The binder, an antibody Fv, covered a patch of an OmpA/MotB family protein from Hyphomicrobiales where helix ends run into loops, along with part of the proline-rich C-terminal tail. All structures and outcomes here were computed, and none was measured in an experiment.

Target sequence: MFREGSKYPYEATRRLLAKMAPILARLPNRIHVTGHTTGGQRTASTPYSTWNLSADRANVVRHILSEYGVPHDQFFGVTGKADIEPLFPNDPNLIANRRVEILLMAEAPPLPPSLSP

Starting Fv: VH: QVQLQESGPGLVEPSGTLSLTCAVSGGSVSDSNFWTWVRQTPGTGLEWIGEINAAGVTFYNPSLKSRVTISVDKSKNQFSLKLSSVIAADTAAYYCARLNRKYRLFDYWGQGTLVTVSS VL: DIQMTQSPSSLSASVGDRVSITCRASQNIRNYLNWYQQKPGKAPKLLINAASNLQSGVPSRVSGSGSGTDFTLTISSLQSEDFATYYCQQLNIFTVTFGQGTKVEIK

The two are predicted to dock like this:
Amino acid sequence: MFREGSKYPYEATRRLLAKMAPILARLPNRIHVTGHTTGGQRTASTPYSTWNLSADRANVVRHILSEYGVPHDQFFGVTGKADIEPLFPNDPNLIANRRVEILLMAEAPPLPPSLSP
Amino acid sequence: QVQLQESGPGLVEPSGTLSLTCAVSGGSVSDSNFWTWVRQTPGTGLEWIGEINAAGVTFYNPSLKSRVTISVDKSKNQFSLKLSSVIAADTAAYYCARLNRKYRLFDYWGQGTLVTVSS
Amino acid sequence: DIQMTQSPSSLSASVGDRVSITCRASQNIRNYLNWYQQKPGKAPKLLINAASNLQSGVPSRVSGSGSGTDFTLTISSLQSEDFATYYCQQLNIFTVTFGQGTKVEIK
């Protein structure tokens, strides 16, 4: 999905997000975007940490989804997790740990019309 | 309260283009909802035409998709329908409605407008 | 495509009768089913969302039930204002489909 150290996804990933955005925009769910890094992307010599990189990846994905049709008010949040939630904990440098997760939040039951704006 | 009102010509010639506008008041077309066109004949009942959101994302009824364009004008707080190459079967009452995205329902409807396709 | 089939197409009933209208989906739609009432010359009015959630201002004699593919709208004691046409409606990610309608007429 991403080059090592880059907050920008590959072009193929961008195209996938562009196709997903119109579908997501119609869903009742709010959207939470969470970014992750591998363990090997830690840098001790710069202020730009894996926390920054993972948060930036999440926000770049949010921006792409917004560009292709997901409205502002549908986003629940954007989160960076650095390398603390690996998909494969026993292999923290595995490339599959370098990812962005798009989570559909559980929605409350439908409200009566008298409580709707 | 959100209010919707259809407007446009009530008579369209065959092969012409049906063109309607829905004015929205008491709310904004720029919110996260979808803005929808539905039509109705005594023989076919209610038929969904399609819908659009503020970002320009559209969904259309597959049986009409080749002839339908829905658009939104955020500055006028309006959305519109164009149906090209009309035939007699397109004679119907046309409604605009708000699809409430969160609750997956049509909560506000216009009063409807009759459009007749005739020479 | 999800097809919605309502039954019956029409019915005649008297004030005080219990009436039921059924709606069948061609695929499992869980509880994503709405019911609308429409009187002549008027736009549809939402009665029930999510199969069973009664909308504000709708009398308690109106109820909805079902899940999956089979859904029922019930009016427990028909009143004069209930003579109308009723539609079920599904919304999936890509399309909206209405049932063909059920006209409830005075006997």

Binder residues carry the prefix H: (heavy chain) or L: (light chain), and target residues carry none. Numbering is sequential along each chain. Each mutant was made from and compared with the reference, the best design up to that point, beginning with the starting Fv.

In that first model, H:E51 formed a salt bridge with R26, while H:F34 and H:F59 lay against the same arginine. CDR-H2 faced P22 and G69, CDR-H3 reached from L27 and P28 to the tail, and CDR-L3 covered I23 and hydrogen-bonded to R26 through its backbone.

## Mutant 1: L:L91G

L:L91G underperformed in silico and was dropped. The CDR-L3 leucine had only grazed R26, and glycine made no lasting contact. Meanwhile H:R104 ended up close to R26, bringing like charges together. The leucine's bulk may have helped organize the side chains around R26.

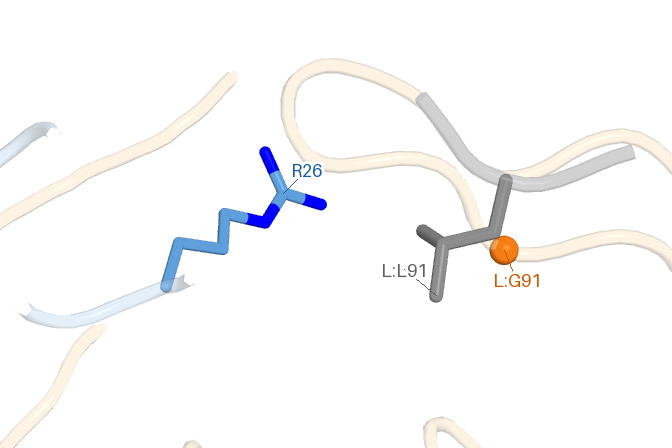
L:L91G beside R26, with the old side chain in gray, the new one in orange and target residues in blue. Here and below, any dashes link polar atoms that lie close in one sampled model; only those that persist from model to model count as bonds in the text.

## Mutant 2: L:L91F

With L:L91F, predicted affinity held level, and leucine stayed. Phenylalanine had no steady contact with the target, though H:Y103 newly touched P112. Since a ring was tolerated and glycine was not, this position probably needed to fill space more than to touch R26.

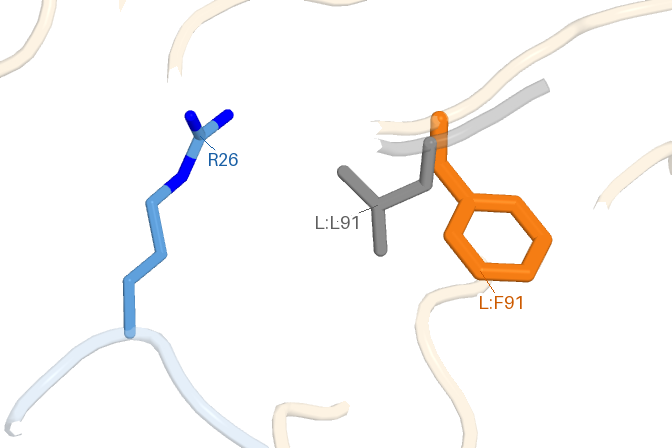
L:L91F and target residue R26.

## Mutant 3: H:V57A

H:V57A was expected neither to help nor to hurt and was not kept. Alanine at this CDR-H2 position rested against P22 and G69 just as valine had, so a single methyl group seemed enough for that surface.

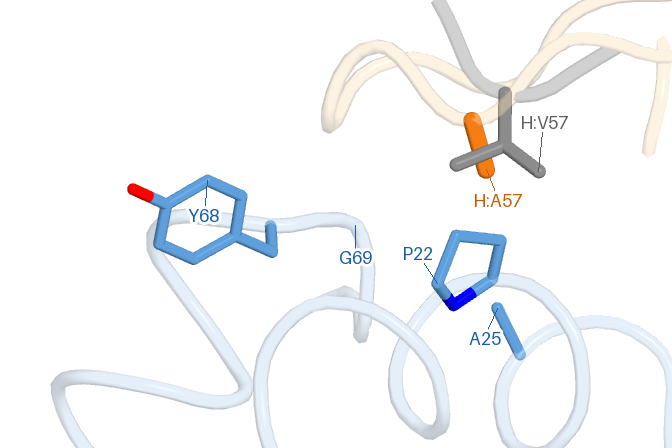
H:V57A near P22, A25, Y68 and G69.

## Mutant 4: H:A55S

H:A55S performed like the reference in silico, so alanine remained. Both residues sat against G69 from CDR-H2, and the serine hydroxyl found no hydrogen-bond partner on the target.

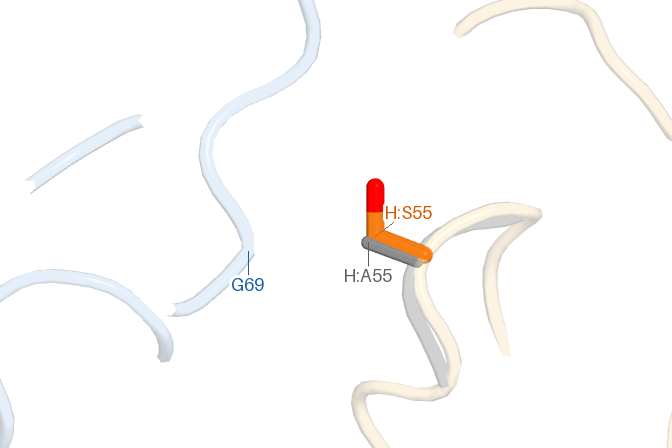
H:A55S opposite G69.

## Mutant 5: H:V57F

H:V57F was predicted to bind far more weakly and was discarded. Valine had fitted against P22 and G69, but the mutant could not be placed on the target with confidence. The ring was plausibly too large for a spot where alanine sufficed.

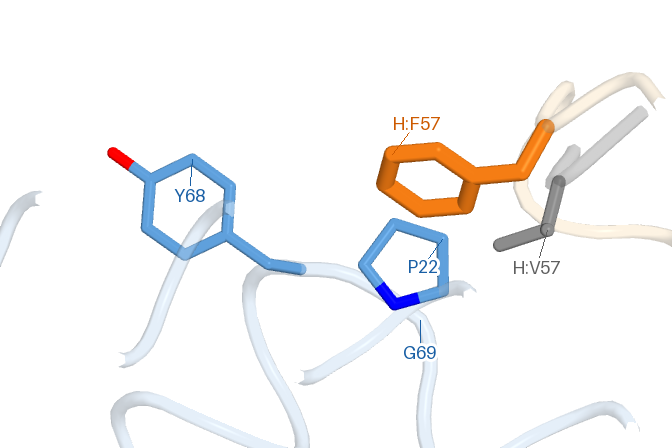
H:V57F with P22, Y68 and G69.

## Mutant 6: H:R101Y

Predicted affinity fell steeply with H:R101Y, and arginine was retained. This CDR-H3 residue had hydrogen-bonded to the backbone of L27 and P28 and lain against L27 and Q74. The tyrosine mutant gave no reliable model of the complex. A rigid ring with one hydroxyl presumably could not replace a flexible side chain able to donate to several carbonyls at once.

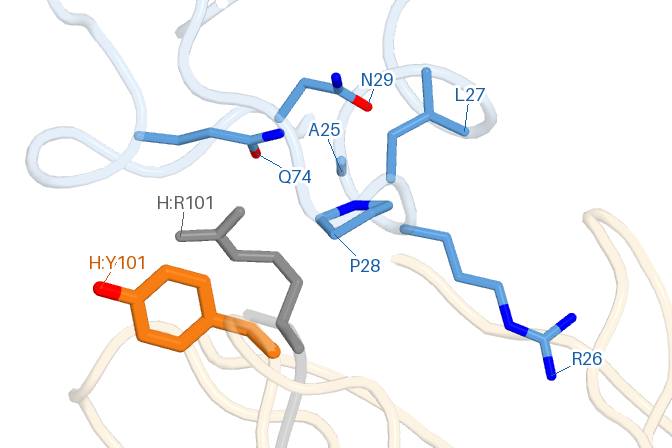
H:R101Y laid onto the earlier design's pose, among A25, R26, L27, P28, N29 and Q74.

## Mutant 7: H:Y103M

H:Y103M left predicted affinity about where it was and was not adopted. The CDR-H3 tyrosine had leaned on P110 and L111 in the tail. Methionine kept no steady contact and the binder shifted on the target, which suggested that the tyrosine's packing contributed little.

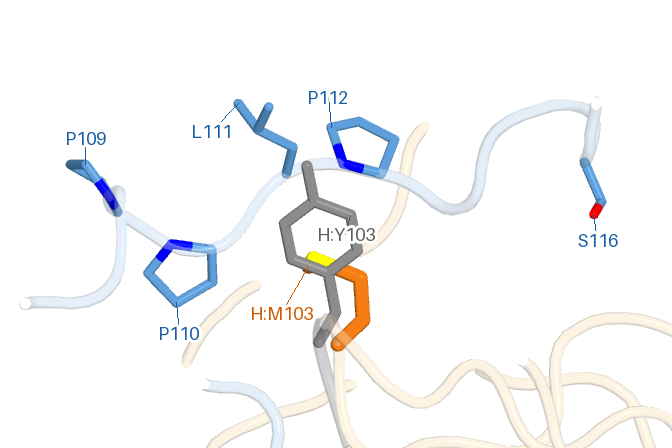
H:Y103M beside tail residues P109, P110, L111, P112 and S116.

## Mutant 8: H:A55F

H:A55F was predicted to bind about as tightly as the reference, which therefore stood. Phenylalanine kept alanine's contact with G69 and also reached P71. There was evidently room for a ring, but the added contact brought no net gain.

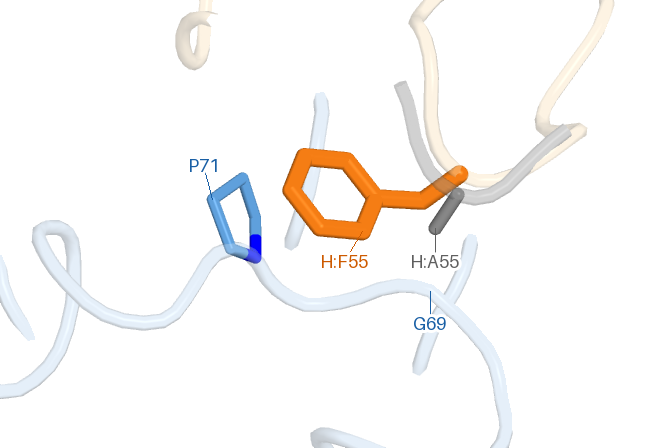
H:A55F against G69 and P71.

## Mutant 9: H:Y103D

H:Y103D made no appreciable difference in silico, and tyrosine stayed. Aspartate gave up the contacts with P110 and L111 and formed no lasting new ones. That even a short, charged residue was tolerated strengthened the case that this packing was dispensable.

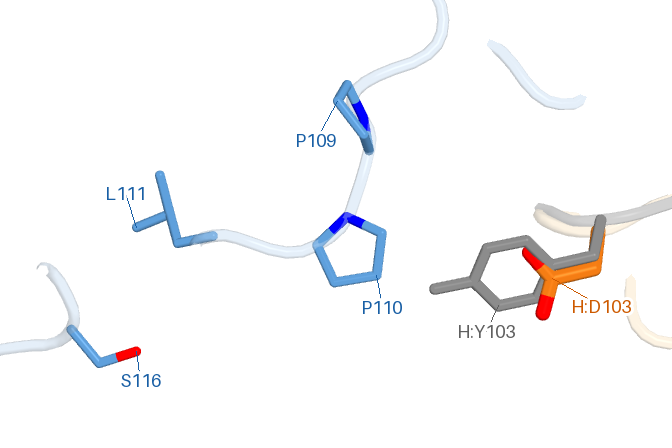
H:Y103D near P109, P110, L111 and S116.

## Mutant 10: H:A55V

H:A55V was predicted to stabilize the complex and became the reference. Valine touched both G69 and P71. Elsewhere, H:S32 gained contact with D73, and H:R101 settled against P28 and added a hydrogen bond to the N29 backbone. Phenylalanine had also reached P71 without benefit, so that contact alone was an unlikely explanation. The compact, branched valine may have seated the neighboring loops better.

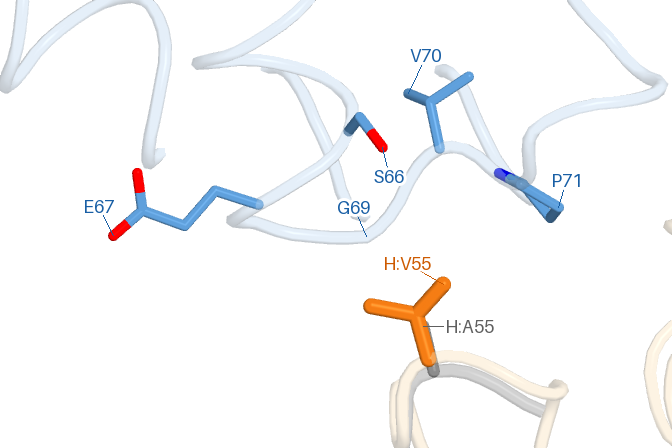
H:A55V facing S66, E67, G69, V70 and P71.

## Mutant 11: H:N53L

H:N53L was expected to hurt and was set aside. The CDR-H2 asparagine had hydrogen-bonded to the G69 backbone, whereas leucine, similar in size but nonpolar, only brushed A25 and G69. H:V55 came off G69, H:F34 off A25 and H:S32 off D73. New contacts of H:F59 with P22 and of H:R101 with P71 and Q74 apparently did not compensate.

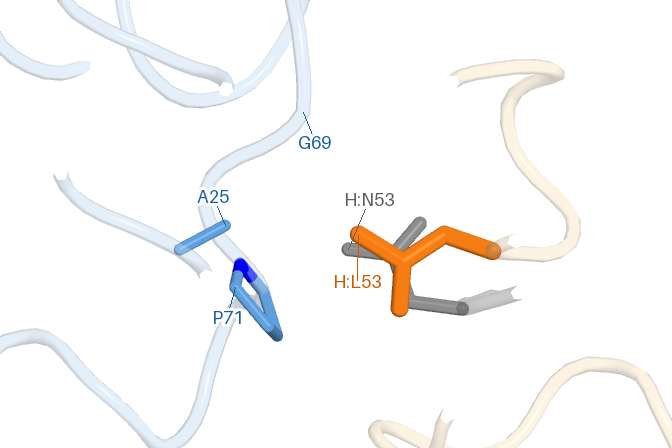
H:N53L among A25, G69 and P71.

## Mutant 12: H:V57F

In the H:V55 background, H:V57F was predicted to destabilize the complex, and valine was kept. The ring touched P22 and Y68 in place of P22 and G69, and the binder moved. H:N53 and H:V55 both lost their hold on G69, and H:S32 left D73, although H:F59 gained P22 and H:R101 gained A25 and P71. In keeping with mutant 5, the extra bulk appeared to pry CDR-H2 away from G69.

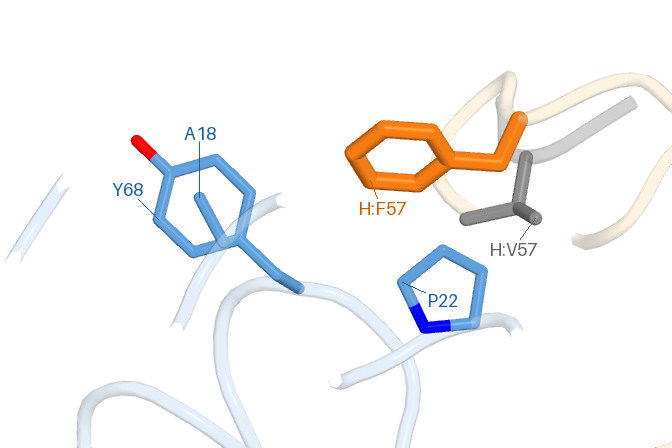
H:V57F near A18, P22 and Y68, with the old binder laid onto the new pose.

## Mutant 13: H:L99V

Predicted affinity fell with H:L99V, which was not carried forward. Leucine in CDR-H3 had just reached R26, and the shorter valine had no steady target contact. H:R101 also lost its hydrogen bond to the N29 backbone, so the leucine may have supported the shape of the loop.

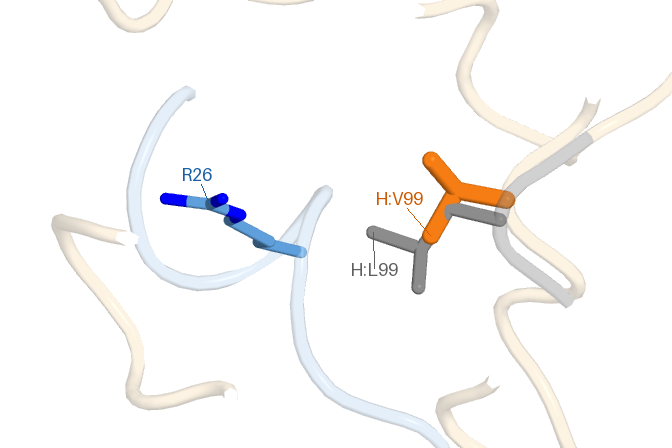
H:L99V and target residue R26.

## Mutant 14: H:N53G

H:N53G underperformed the reference in silico and was dropped. Without the side chain, the hydrogen bond to G69 vanished and the binder changed position. H:V55 traded G69 for Y68, H:F34 left A25 and H:S32 left D73, while H:R101 met P71 and L:Y32 hydrogen-bonded to E107. Leucine and glycine both lacked the amide, which pointed to its hydrogen bond as an anchor for CDR-H2.

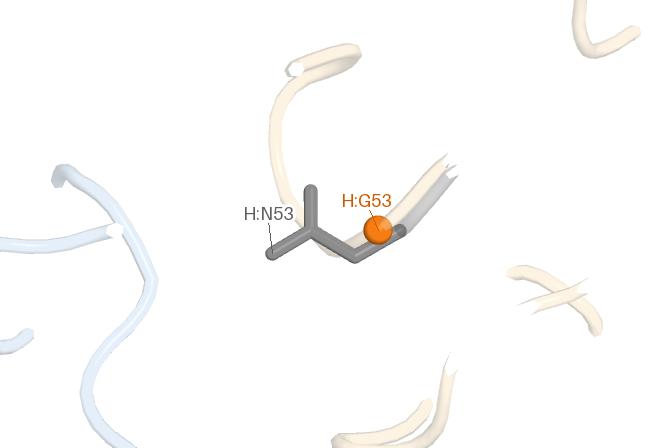
H:N53G with the old binder laid onto the new pose and no target residue close enough to be drawn.

## Mutant 15: H:R101Y

Made from the H:V55 reference, H:R101Y was predicted to bind much more weakly and was discarded. By now the arginine bonded to the backbone of L27, P28 and N29 and packed with L27, P28 and Q74. Tyrosine again yielded no trustworthy placement, consistent with those interactions holding the Fv in position.

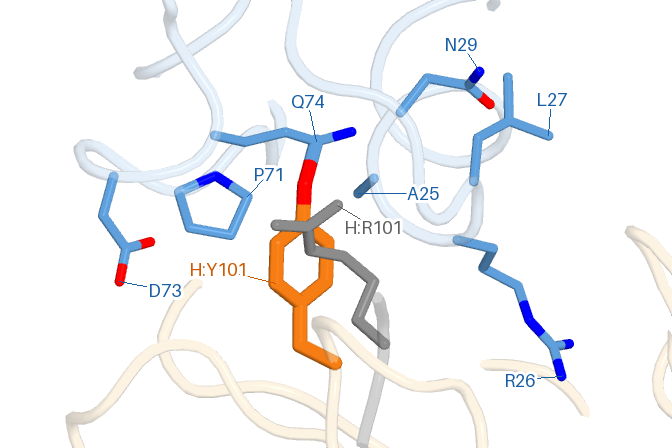
H:R101Y with A25, R26, L27, N29, P71, D73 and Q74.

## Mutant 16: L:S56F

L:S56F had little effect on predicted affinity, and serine remained. This CDR-L2 position had lacked a steady contact, and phenylalanine reached S114 and S116. As with H:Y103, packing against the tail seemed to count for little, perhaps because the tail is mobile.

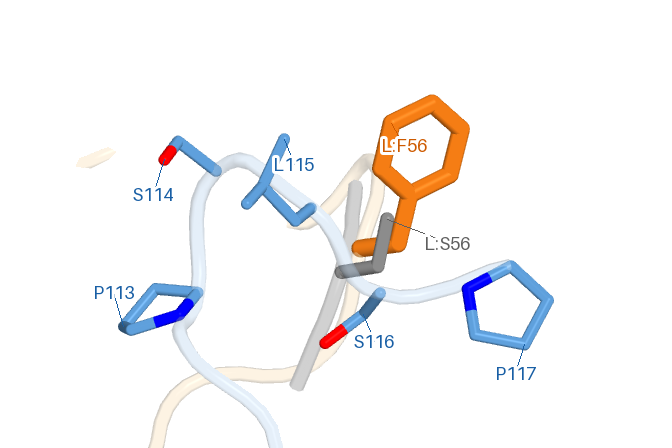
L:S56F along P113, S114, L115, S116 and P117.

## Mutant 17: H:R104Q

Predicted affinity rose with H:R104Q, and it was carried forward. The CDR-H3 arginine had simply rested on P28. Glutamine kept that contact and hydrogen-bonded to both the backbone and the side chain of R26. H:L99 and L:I93 now packed against R26, and a backbone hydrogen bond to it passed from L:I93 to L:N92. A neutral amide probably suited R26 better than a second positive charge, since it could accept as well as donate hydrogen bonds.

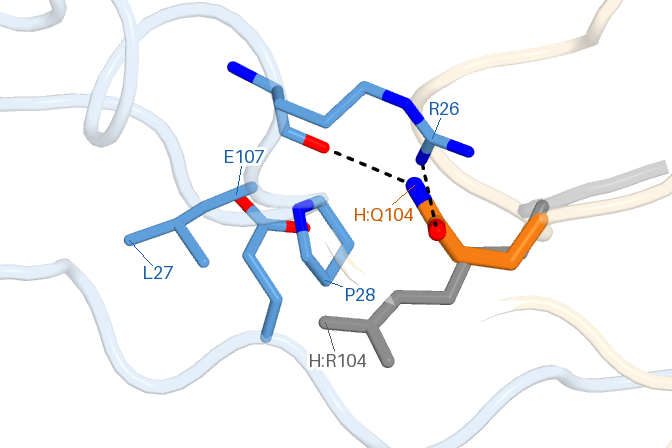
H:R104Q beside R26, L27, P28 and E107.

## What the predictions favor

The best design overall was H:A55V/H:R104Q. It far outperformed the starting Fv in silico, although its modelled interface was only moderately confident.

Final Fv: VH: QVQLQESGPGLVEPSGTLSLTCAVSGGSVSDSNFWTWVRQTPGTGLEWIGEINAVGVTFYNPSLKSRVTISVDKSKNQFSLKLSSVIAADTAAYYCARLNRKYQLFDYWGQGTLVTVSS VL: DIQMTQSPSSLSASVGDRVSITCRASQNIRNYLNWYQQKPGKAPKLLINAASNLQSGVPSRVSGSGSGTDFTLTISSLQSEDFATYYCQQLNIFTVTFGQGTKVEIK

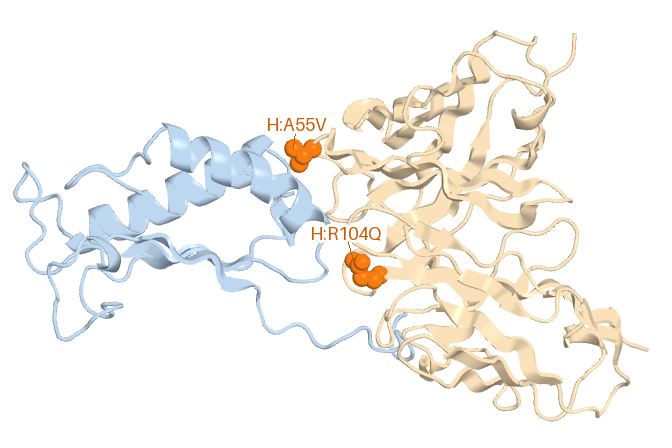
The whole final complex, with the target in pale blue, the binder in pale orange and the side chains that differ from the start as orange spheres.

The predictions favored a binder built around R26, with a neutral amide at H:104, leucine over valine at H:99 and a space-filling residue at L:91. H:E51, H:F34 and H:F59 supplied an opposite charge and aromatic packing, though none was varied. The backbone from L27 to N29 was well served by arginine at H:101. The G69 and P71 patch favored asparagine at H:53, valine at H:55 and a small hydrophobic residue at H:57.

The changes to avoid were phenylalanine at H:57, tyrosine at H:101, loss of the H:53 amide, glycine at L:91 and, probably, positive charge beside R26. Adding or removing side-chain contacts with the tail made little predicted difference.